The target is the type III secretion chaperone SycN from Oceanospirillales.

Target sequence: MRDIVASAVADFARTMDVDNLELPENGDAICFAFDTAGQFFIEYDDLGLYLCLAREVPEYDAAEKAATAFQLCHYKNSRKYDTQMAIKDGNQMILLAYLAQDQVTGPEVEAVLQHLVQLHDRVQG

Starting binder: DNHIPLRIPKKYREQLADVFPEIFSLIRKGKMSKKQKKEFLSLFKQLMEIMTSGRKFKKKNQKKLEKVIKKLQKLVEEVEKENN

A model of the two together, with the target as the first chain:
Amino acid sequence: MRDIVASAVADFARTMDVDNLELPENGDAICFAFDTAGQFFIEYDDLGLYLCLAREVPEYDAAEKAATAFQLCHYKNSRKYDTQMAIKDGNQMILLAYLAQDQVTGPEVEAVLQHLVQLHDRVQG
Amino acid sequence: DNHIPLRIPKKYREQLADVFPEIFSLIRKGKMSKKQKKEFLSLFKQLMEIMTSGRKFKKKNQKKLEKVIKKLQKLVEEVEKENN
């Protein structure tokens, strides 16, 4: 699993021409900070890859946006990726996708990022 | 680790997708009291704290999550009962 993830992330980073890799002070996740898309986090376990895209949301709007995100993630799970939402600190909407180990490639990581961007755009919408 | 939300089972995510739109429908229709809206926001905060509390879904998270979902469902039932 570790070698598969390392290869996929290296391919993804190369394809994205990313220079602003952010390492969390106390976390295991790899961070890619995109100007428009948001903050993209990658972490893995023994079974697969966790992929998160975080964007700010106004606190007054977070609960209503959460309702929309719950519904959108329900339908999207049935079609392509198993996705989920959370709100961190009342003002950061996080959309999470999970790839099983046989899906972990650079192109698939990019496809998940695009999917999470589309979901965020629809939530904000 | 603080950036990756707790991945929760699909059945709970489906229950939340059912109850949240009902709550916002009741709010828009003016059917929730000020106290009931405050209770909802407290439960929403509790829910988000559970979902961002760590990386692994444990039995304690499951118990807290089930309790919050039941309270949200009960809140909807109470609002509907009081308006019928």
């Amino acid at each position: 699993m570790r070698d598969i993830v390392a290869s996929a992330v290296a391919d993804f980073a190369r394809t994205m021409d990313v220079d602003n890799l952010e390492l969390p002070e106390n976390g295991d996740a790899i961070c890619f900070a995109f100007d428009t898309a948001g903050q993209f986090f990658i972490e893995y376990d023994d079974l697969g890859l966790y992929l998160c895209l975080a964007r700010e949301v106004p606190e007054y709007d977070a609960a209503e946006k959460a309702a929309t995100a719950f519904q959108l993630c329900h339908y999207k799970n049935s079609r392509k990726y198993d996705t989920q939402m959370a709100i961190k600190d009342g003002n950061q909407m996080i959309l999470l996708a999970y790839l099983a180990q046989d899906q972990v490639t650079g192109p698939e990581v990019e496809a998940v990022l695009q999917h999470l961007v589309q979901l965020h755009d629809r939530v904000q919408g | 680790d603080n950036h990756i939300p707790l991945r929760i089972p699909k059945k709970y995510r489906e229950q939340l997708a059912d109850v949240f739109p009902e709550i916002f429908s009741l709010i828009r229709k003016g059917k929730m009291s000020k106290k009931q809206k405050k209770e909802f926001l407290s439960l929403f905060k509790q829910l988000m704290e559970i979902m961002t509390s760590g990386r692994k879904f444990k039995k304690k998270n499951q118990k807290k999550l089930e309790k919050v979902i039941k309270k949200l469902q009960k809140l909807v039932e109470e609002v509907e009962k009081e308006n019928n």

Every structure and change in binding described here is a computed prediction, and none has been measured in the lab.

Round 1 is K10A+L47V+K56W. Carrying these changes, the binder forms a complex predicted to be far less stable than that of the starting design. K10 in the binder's first helix had rested against target D82, L47 in its second helix against F70, and loop residue K56 had formed a salt bridge with D45. None of the replacements keeps a steady contact, and binder N2 also loses its backbone hydrogen bond to target K88. The cost cannot be assigned to any one change, and the start remains the working design.

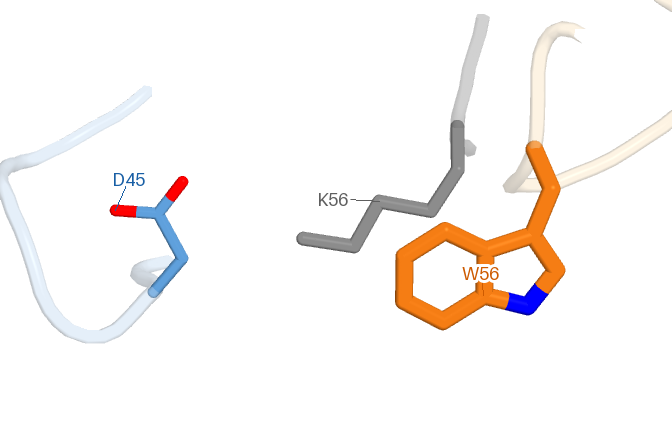
K56W near target D45, with the old side chain in gray, the new one in orange and target residues in blue. Here and below, any dashes link polar atoms that lie close in one sampled model; only those that persist from model to model count as bonds in the text.

Round 2 tries D1E+P5E+F24Y. All told, this variant is expected to bind much more weakly. P5, in the binder's N-terminal loop, had sat against target C52, A86 and I94, whereas glutamate reaches only I94. Binder Y24 keeps target E64 and A67 but loses A63, and E1 merely grazes K88. A charge on the nonpolar patch under P5 is a plausible culprit, though it is not tested alone.

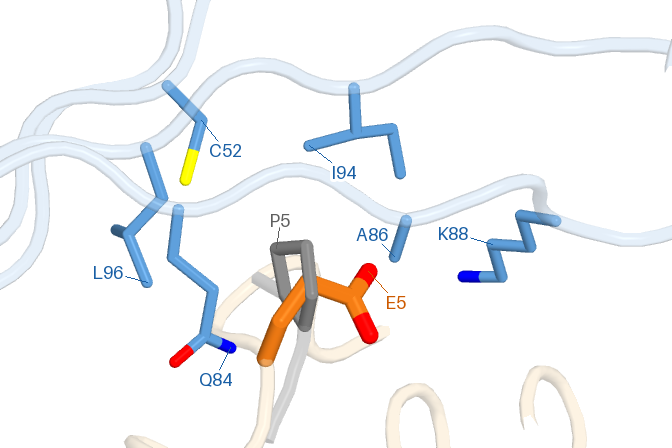
P5E among target C52, A86, I94 and L96.

For round 3, consider N2W+A17L+F44L. The predicted affinity is sharply lowered. Binder W2 spreads over target F41, C52, K88 and I94 but gives up the backbone hydrogen bond to K88, while L17 adds target H74 to its F70 contact. In the second helix, F44 had covered target A62, A63, A66 and I87, and leucine retains only A63. The new contacts evidently fail to offset what the combination costs.

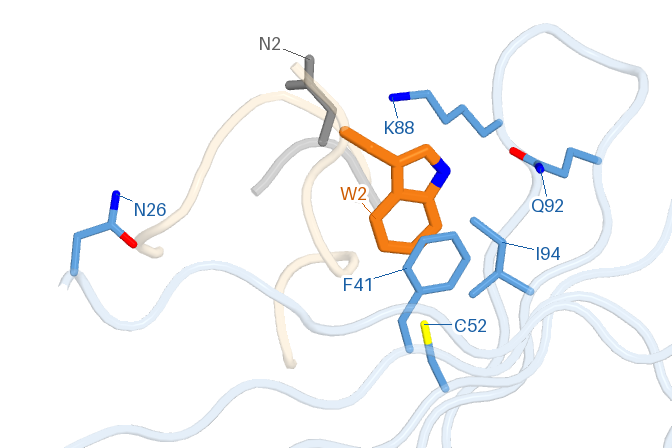
N2W beside target F41, C52, K88 and I94.

In round 4 it is K10L+F44L+L47K that is tested, and modelled binding worsens greatly. The variant cannot be placed on the target with confidence, so its contacts are unknown. Shrinking F44 while putting a charge at position 47, which lay against target F70, may spoil the binder's hydrophobic face, but a contribution from K10L cannot be excluded.

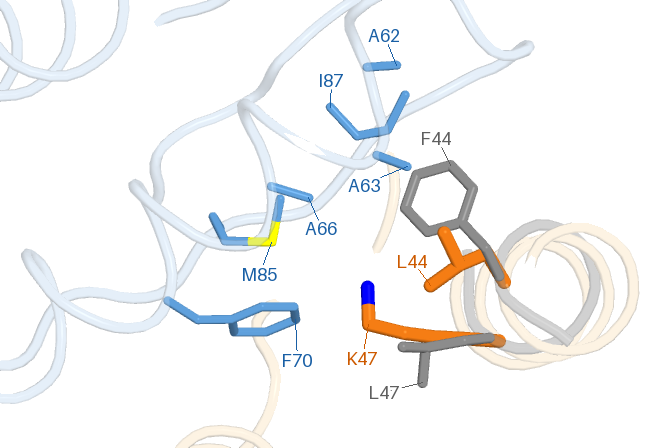
F44L+L47K, overlaid on the working design's pose, with target A62, A63, A66, F70 and I87.

Round 5 brings R7M+K10R+F44M, and with them the complex appears less stable in the prediction. Binder M7 lies broadly across the target around Y50, L96 and Y98. It cannot keep the salt bridge to D82, but R10 now makes one. M44 only brushes target A66, and binder F40 loses A63. Every replacement of F44 has thinned or accompanied the loss of this interface, suggesting that the alanine-rich target helix suits a broad aromatic ring, although other changes were always present.

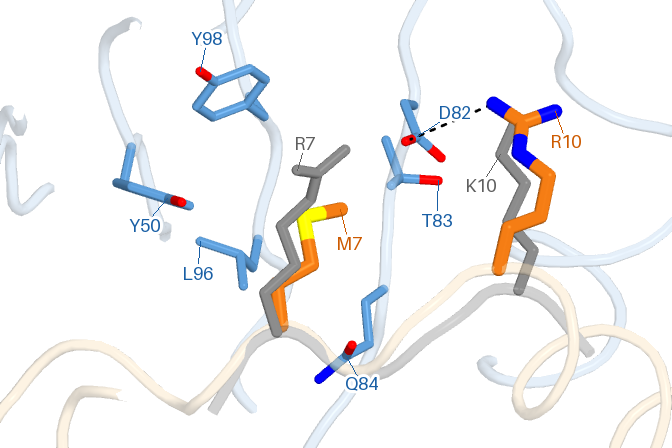
R7M+K10R near target Y50, D82, L96 and Y98.

Round 6 tests R7K alone. Overall, the variant is predicted to bind no differently. Lysine preserves the loop's salt bridge with target D82 and its contacts with L96 and Y98, and adds Y50, while binder R55 loses its salt bridge to E43. Either long, positive side chain seems to serve, and the working design keeps arginine.

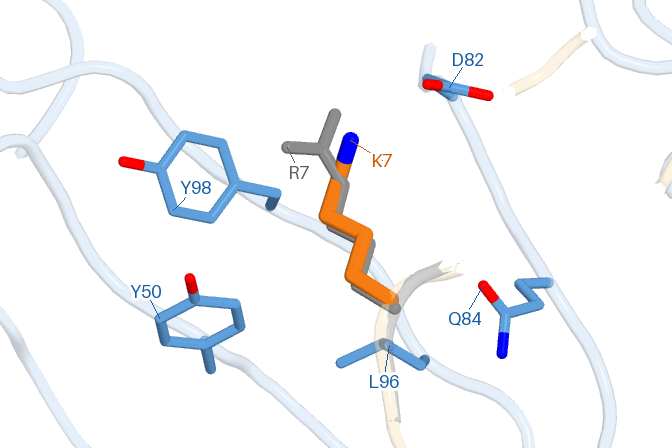
R7K with target Y50, D82, L96 and Y98.

Take L6N in round 7. Computed affinity is neither raised nor lowered. This loop position hydrogen bonds to target Q84 through its backbone, which asparagine does just as leucine did. That probably explains why so different a side chain is tolerated. The change is not kept.

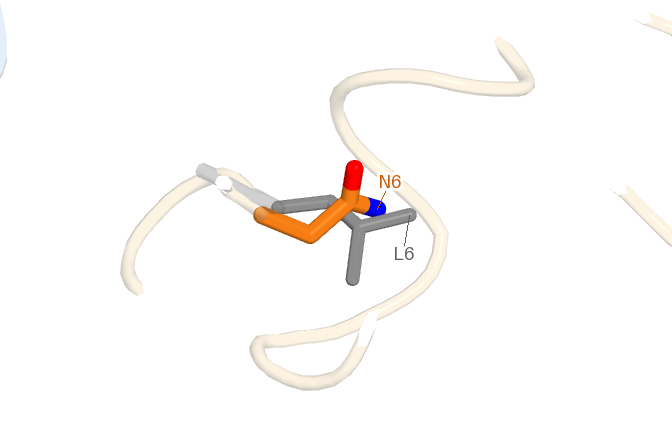
L6N, with no target residue close enough to be drawn.

Round 8 concerns I8Q, and predicted binding worsens greatly. Glutamine keeps the loop's backbone hydrogen bond to target Q84 and even adds another bond to it, while binder M51 loses touch with Q84. These contacts do not explain so large a drop. Isoleucine may help hold the loop against the binder's own helices, a job that a polar side chain would do poorly.

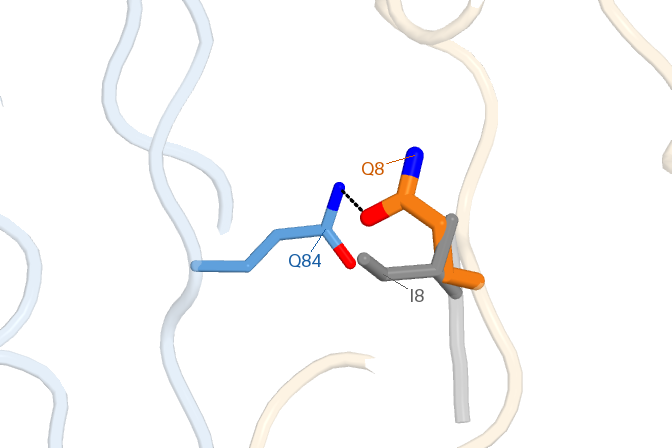
I8Q next to target Q84.

With T52M in round 9, the modelled complex is more stable than that of the working design. At this position in the binder's second helix, threonine reached only target K88, while methionine touches both K88 and I94. Its longer, nonpolar chain probably covers more of the hydrophobic strand surface, enough to outweigh the loss of binder R7's contact with L96 and M51's with Q84. T52M enters the working design.

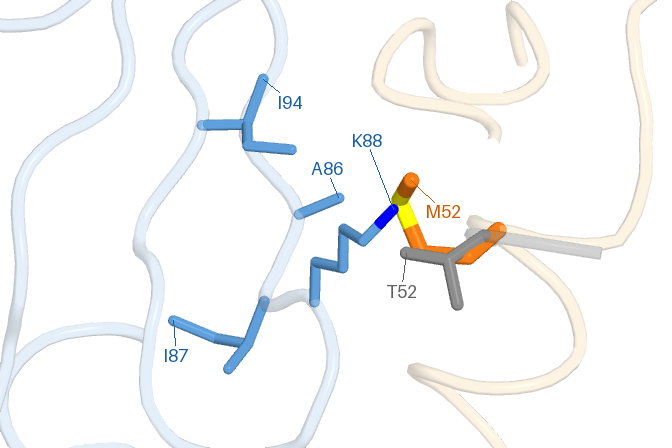
T52M with target A86, I87, K88 and I94.

Round 10 combines K10Q+M48Q+M51Q. Taken together, they are predicted to bind the target more strongly. Binder K10 had only grazed target D82, and Q10 instead hydrogen bonds to H74. In the second helix, Q48 keeps target I87, gives up A86 and bonds to the backbone of G90. Q51 keeps A86, gives up F70 and bonds to the backbone of M85 and I87. Glutamine's amide can pair with exposed backbone groups along a strand edge, which methionine cannot do well. Binder R7 loses its D82 salt bridge, and the gain cannot be credited to a single change. All three join the working design.

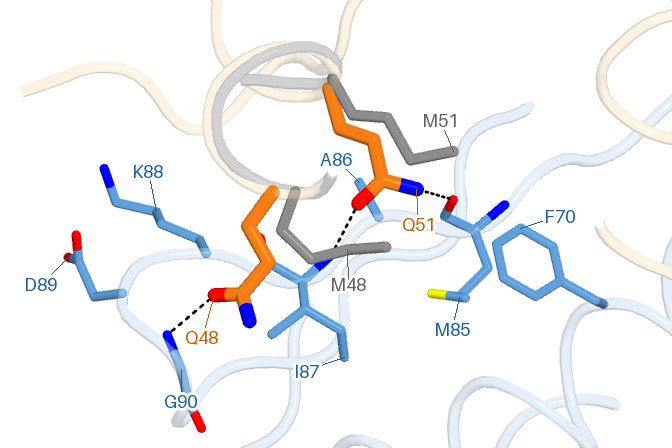
M48Q+M51Q along target M85, A86, I87 and G90.

Consider Q10F for round 11. Relative to the new working design, expected affinity is about level. Phenylalanine lies against target H74 in place of hydrogen bonding to it. That bond therefore seems dispensable, or ring packing makes up for it. Glutamine stays.

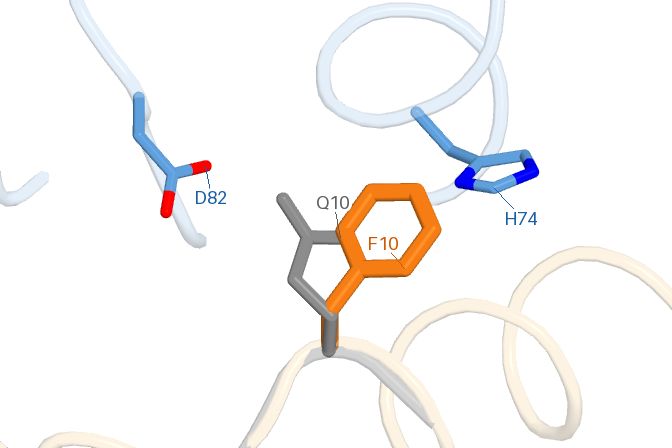
Q10F near target H74 and D82.

Round 12 turns to A17K, and modelled binding worsens. In the working design, this first-helix alanine sits against target F70, H74 and Y75. Lysine retains the first two and trades Y75 for Q71, while binder H3 slips off target K88 and I94. A long, charged side chain may fit poorly where the helices meet so closely. Alanine stays, and the only other replacement, leucine, was also part of a weaker prediction.

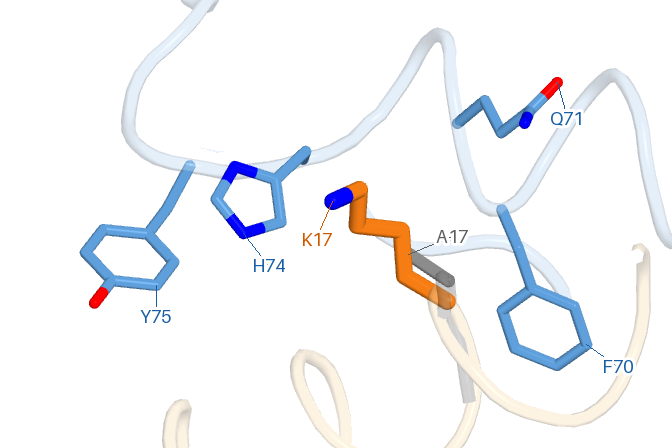
A17K facing target F70, Q71, H74 and Y75.

Carrying K56R in round 13, the complex is computed to be as stable as before. The binder's loop lysine has no steady target contact in the working design, and arginine forms salt bridges with D45 and D46. These bring no clear benefit, perhaps because charge pairs at the rim compete with water. The change is left out.

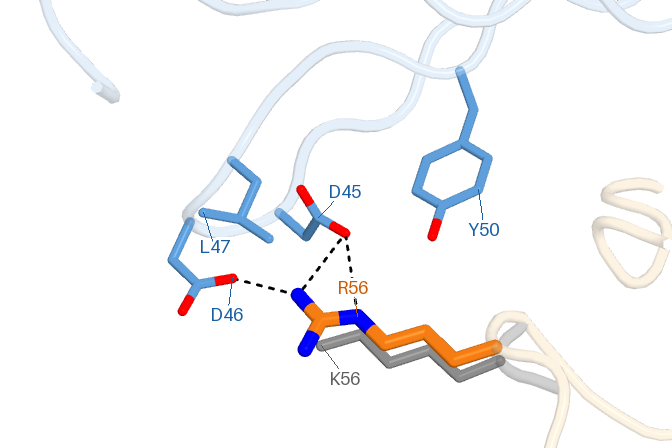
K56R near target D45 and D46.

Round 14 is H3M. On balance, the variant's predicted binding is no different. Methionine rests on the same target residues as the loop histidine: F41, K88 and I94. The site appears to need coverage more than histidine's particular chemistry, and H3 is retained.

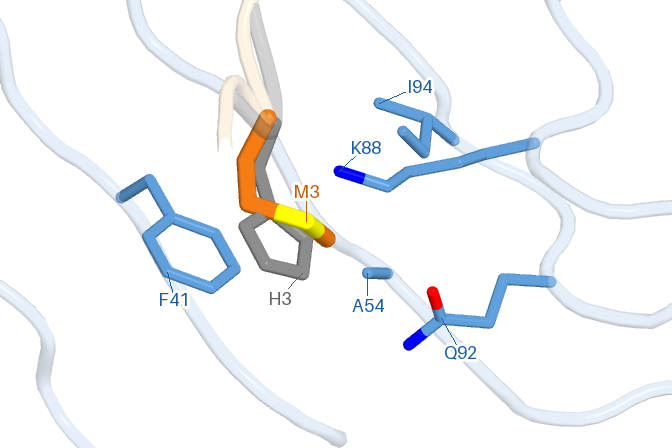
H3M against target F41, K88 and I94.

Take L16M in round 15. Modelled affinity moves neither up nor down. Both side chains reach from the binder's first helix to target F70, as suits hydrophobic residues of similar size. Binder Q10 and E14 pick up contacts with target Y75 to no evident effect, and leucine stays.

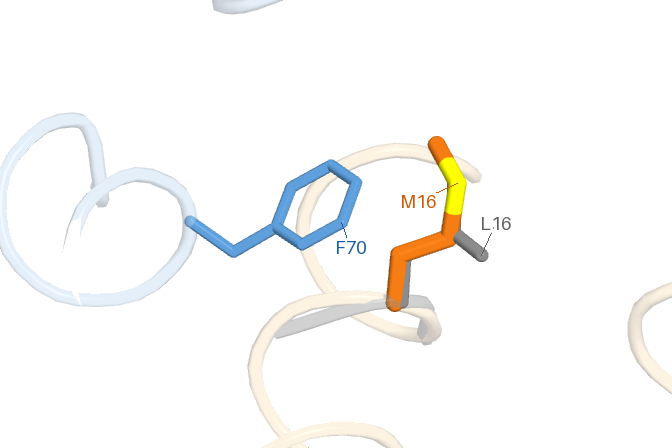
L16M beside target F70.

In round 16 the change is K56Q, and predicted binding holds. Neither lysine nor glutamine makes steady contact with the target, and binder E14's loss of target H74 carries no apparent cost. Together with K56R, this suggests that charge at position 56 matters little in the working design, which keeps its lysine.

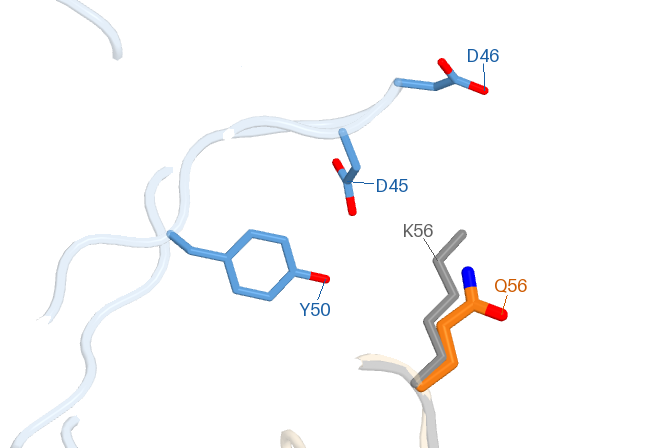
K56Q near target D45, D46 and Y50.

With D1W in round 17, the complex is predicted to be far less stable. The binder's first residue forms a salt bridge with target K88 in the working design, whereas tryptophan finds no steady partner. Binder H3 also loses K88 and I94, and P21 loses A67. Aspartate may pin the end of the loop, although the lost charge and the added bulk cannot be separated as causes. D1 stays.

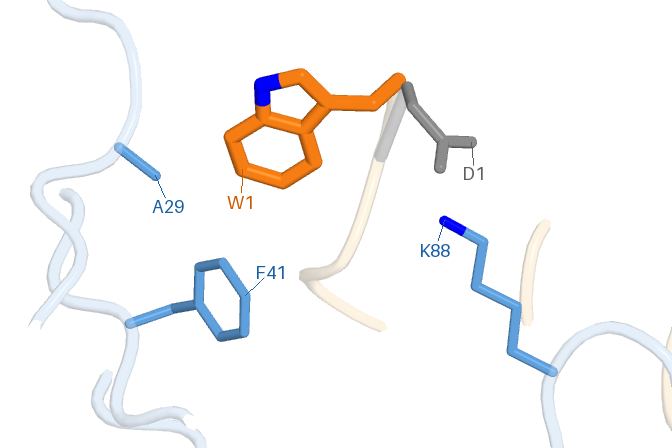
D1W with target A29, F41 and K88.

Round 18 tests Q48A. All told, this variant is expected to bind about as well. Alanine still touches target I87 but cannot hydrogen bond to the G90 backbone, so that bond appears unnecessary. With position 10 also tolerant, Q51 becomes the likeliest source of the round 10 gain, though it is never isolated and removing K10 or M48 could itself have helped. Q48 is retained.

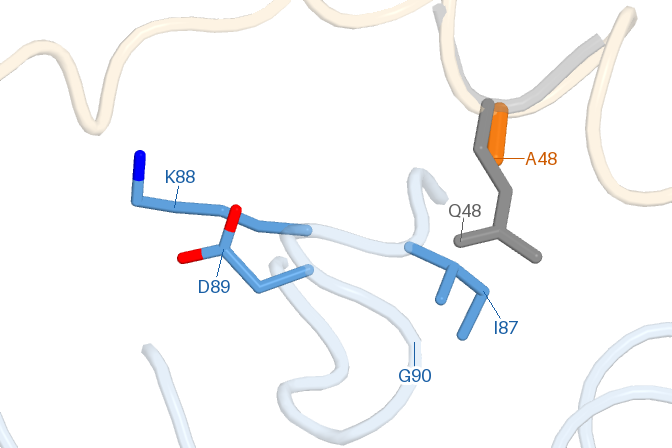
Q48A near target I87 and G90.

For round 19, consider I4V. Predicted affinity is essentially unchanged. The smaller valine still reaches from the binder's loop to target E43, Y50 and C52. Binder H3 loses K88 and I94 here without penalty, so that loss alone is unlikely to explain the A17K or D1W outcomes. Isoleucine stays.

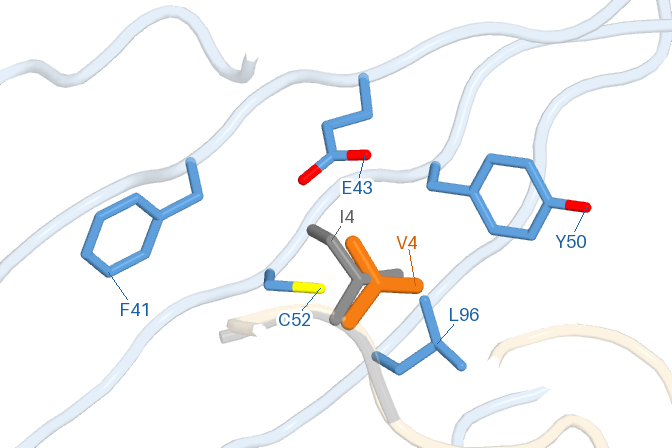
I4V against target E43, Y50 and C52.

The best design overall carries K10Q+M48Q+M51Q+T52M. It is predicted to bind far better than the start, with a confidently modelled interface.

Final binder: DNHIPLRIPQKYREQLADVFPEIFSLIRKGKMSKKQKKEFLSLFKQLQEIQMSGRKFKKKNQKKLEKVIKKLQKLVEEVEKENN

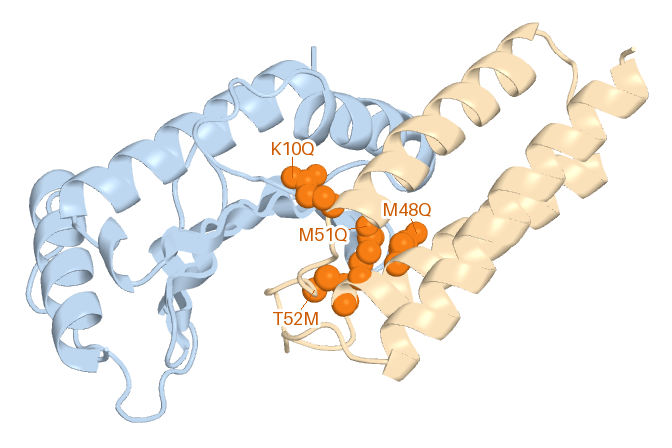
The whole final complex, with the target in pale blue, the binder in pale orange and side chains that differ from the start as orange spheres.

The predictions favor a binder that lays an extended loop across the target's strands and sets two helices against the surface running from A62 to Y75. In the loop, they favor aspartate at position 1 for target K88, a branched nonpolar residue at 4, proline at 5 and isoleucine at 8, with backbone hydrogen bonds to K88 and Q84. In the helices, they favor a small residue at 17 and hydrophobic side chains at 16, 20 and 47 around target F70, with phenylalanine at 44 over the alanine-rich patch. Support for positions 5, 44 and 47 comes only from combined changes, and F20 is untested. Along the target strand from M85 to K88, the favored pairing is a glutamine at 51 that can bond to the backbone and a long nonpolar residue at 52 that reaches I94.

Binder positions 3, 6, 7, 10, 48 and 56 each accept at least one substitute with little predicted effect. The changes to avoid are tryptophan at 1, glutamine at 8 and lysine at 17, and less certainly a charge at 5 or 47 or the loss of the ring at 44. Added salt bridges or hydrogen bonds do not by themselves improve predicted binding to this target.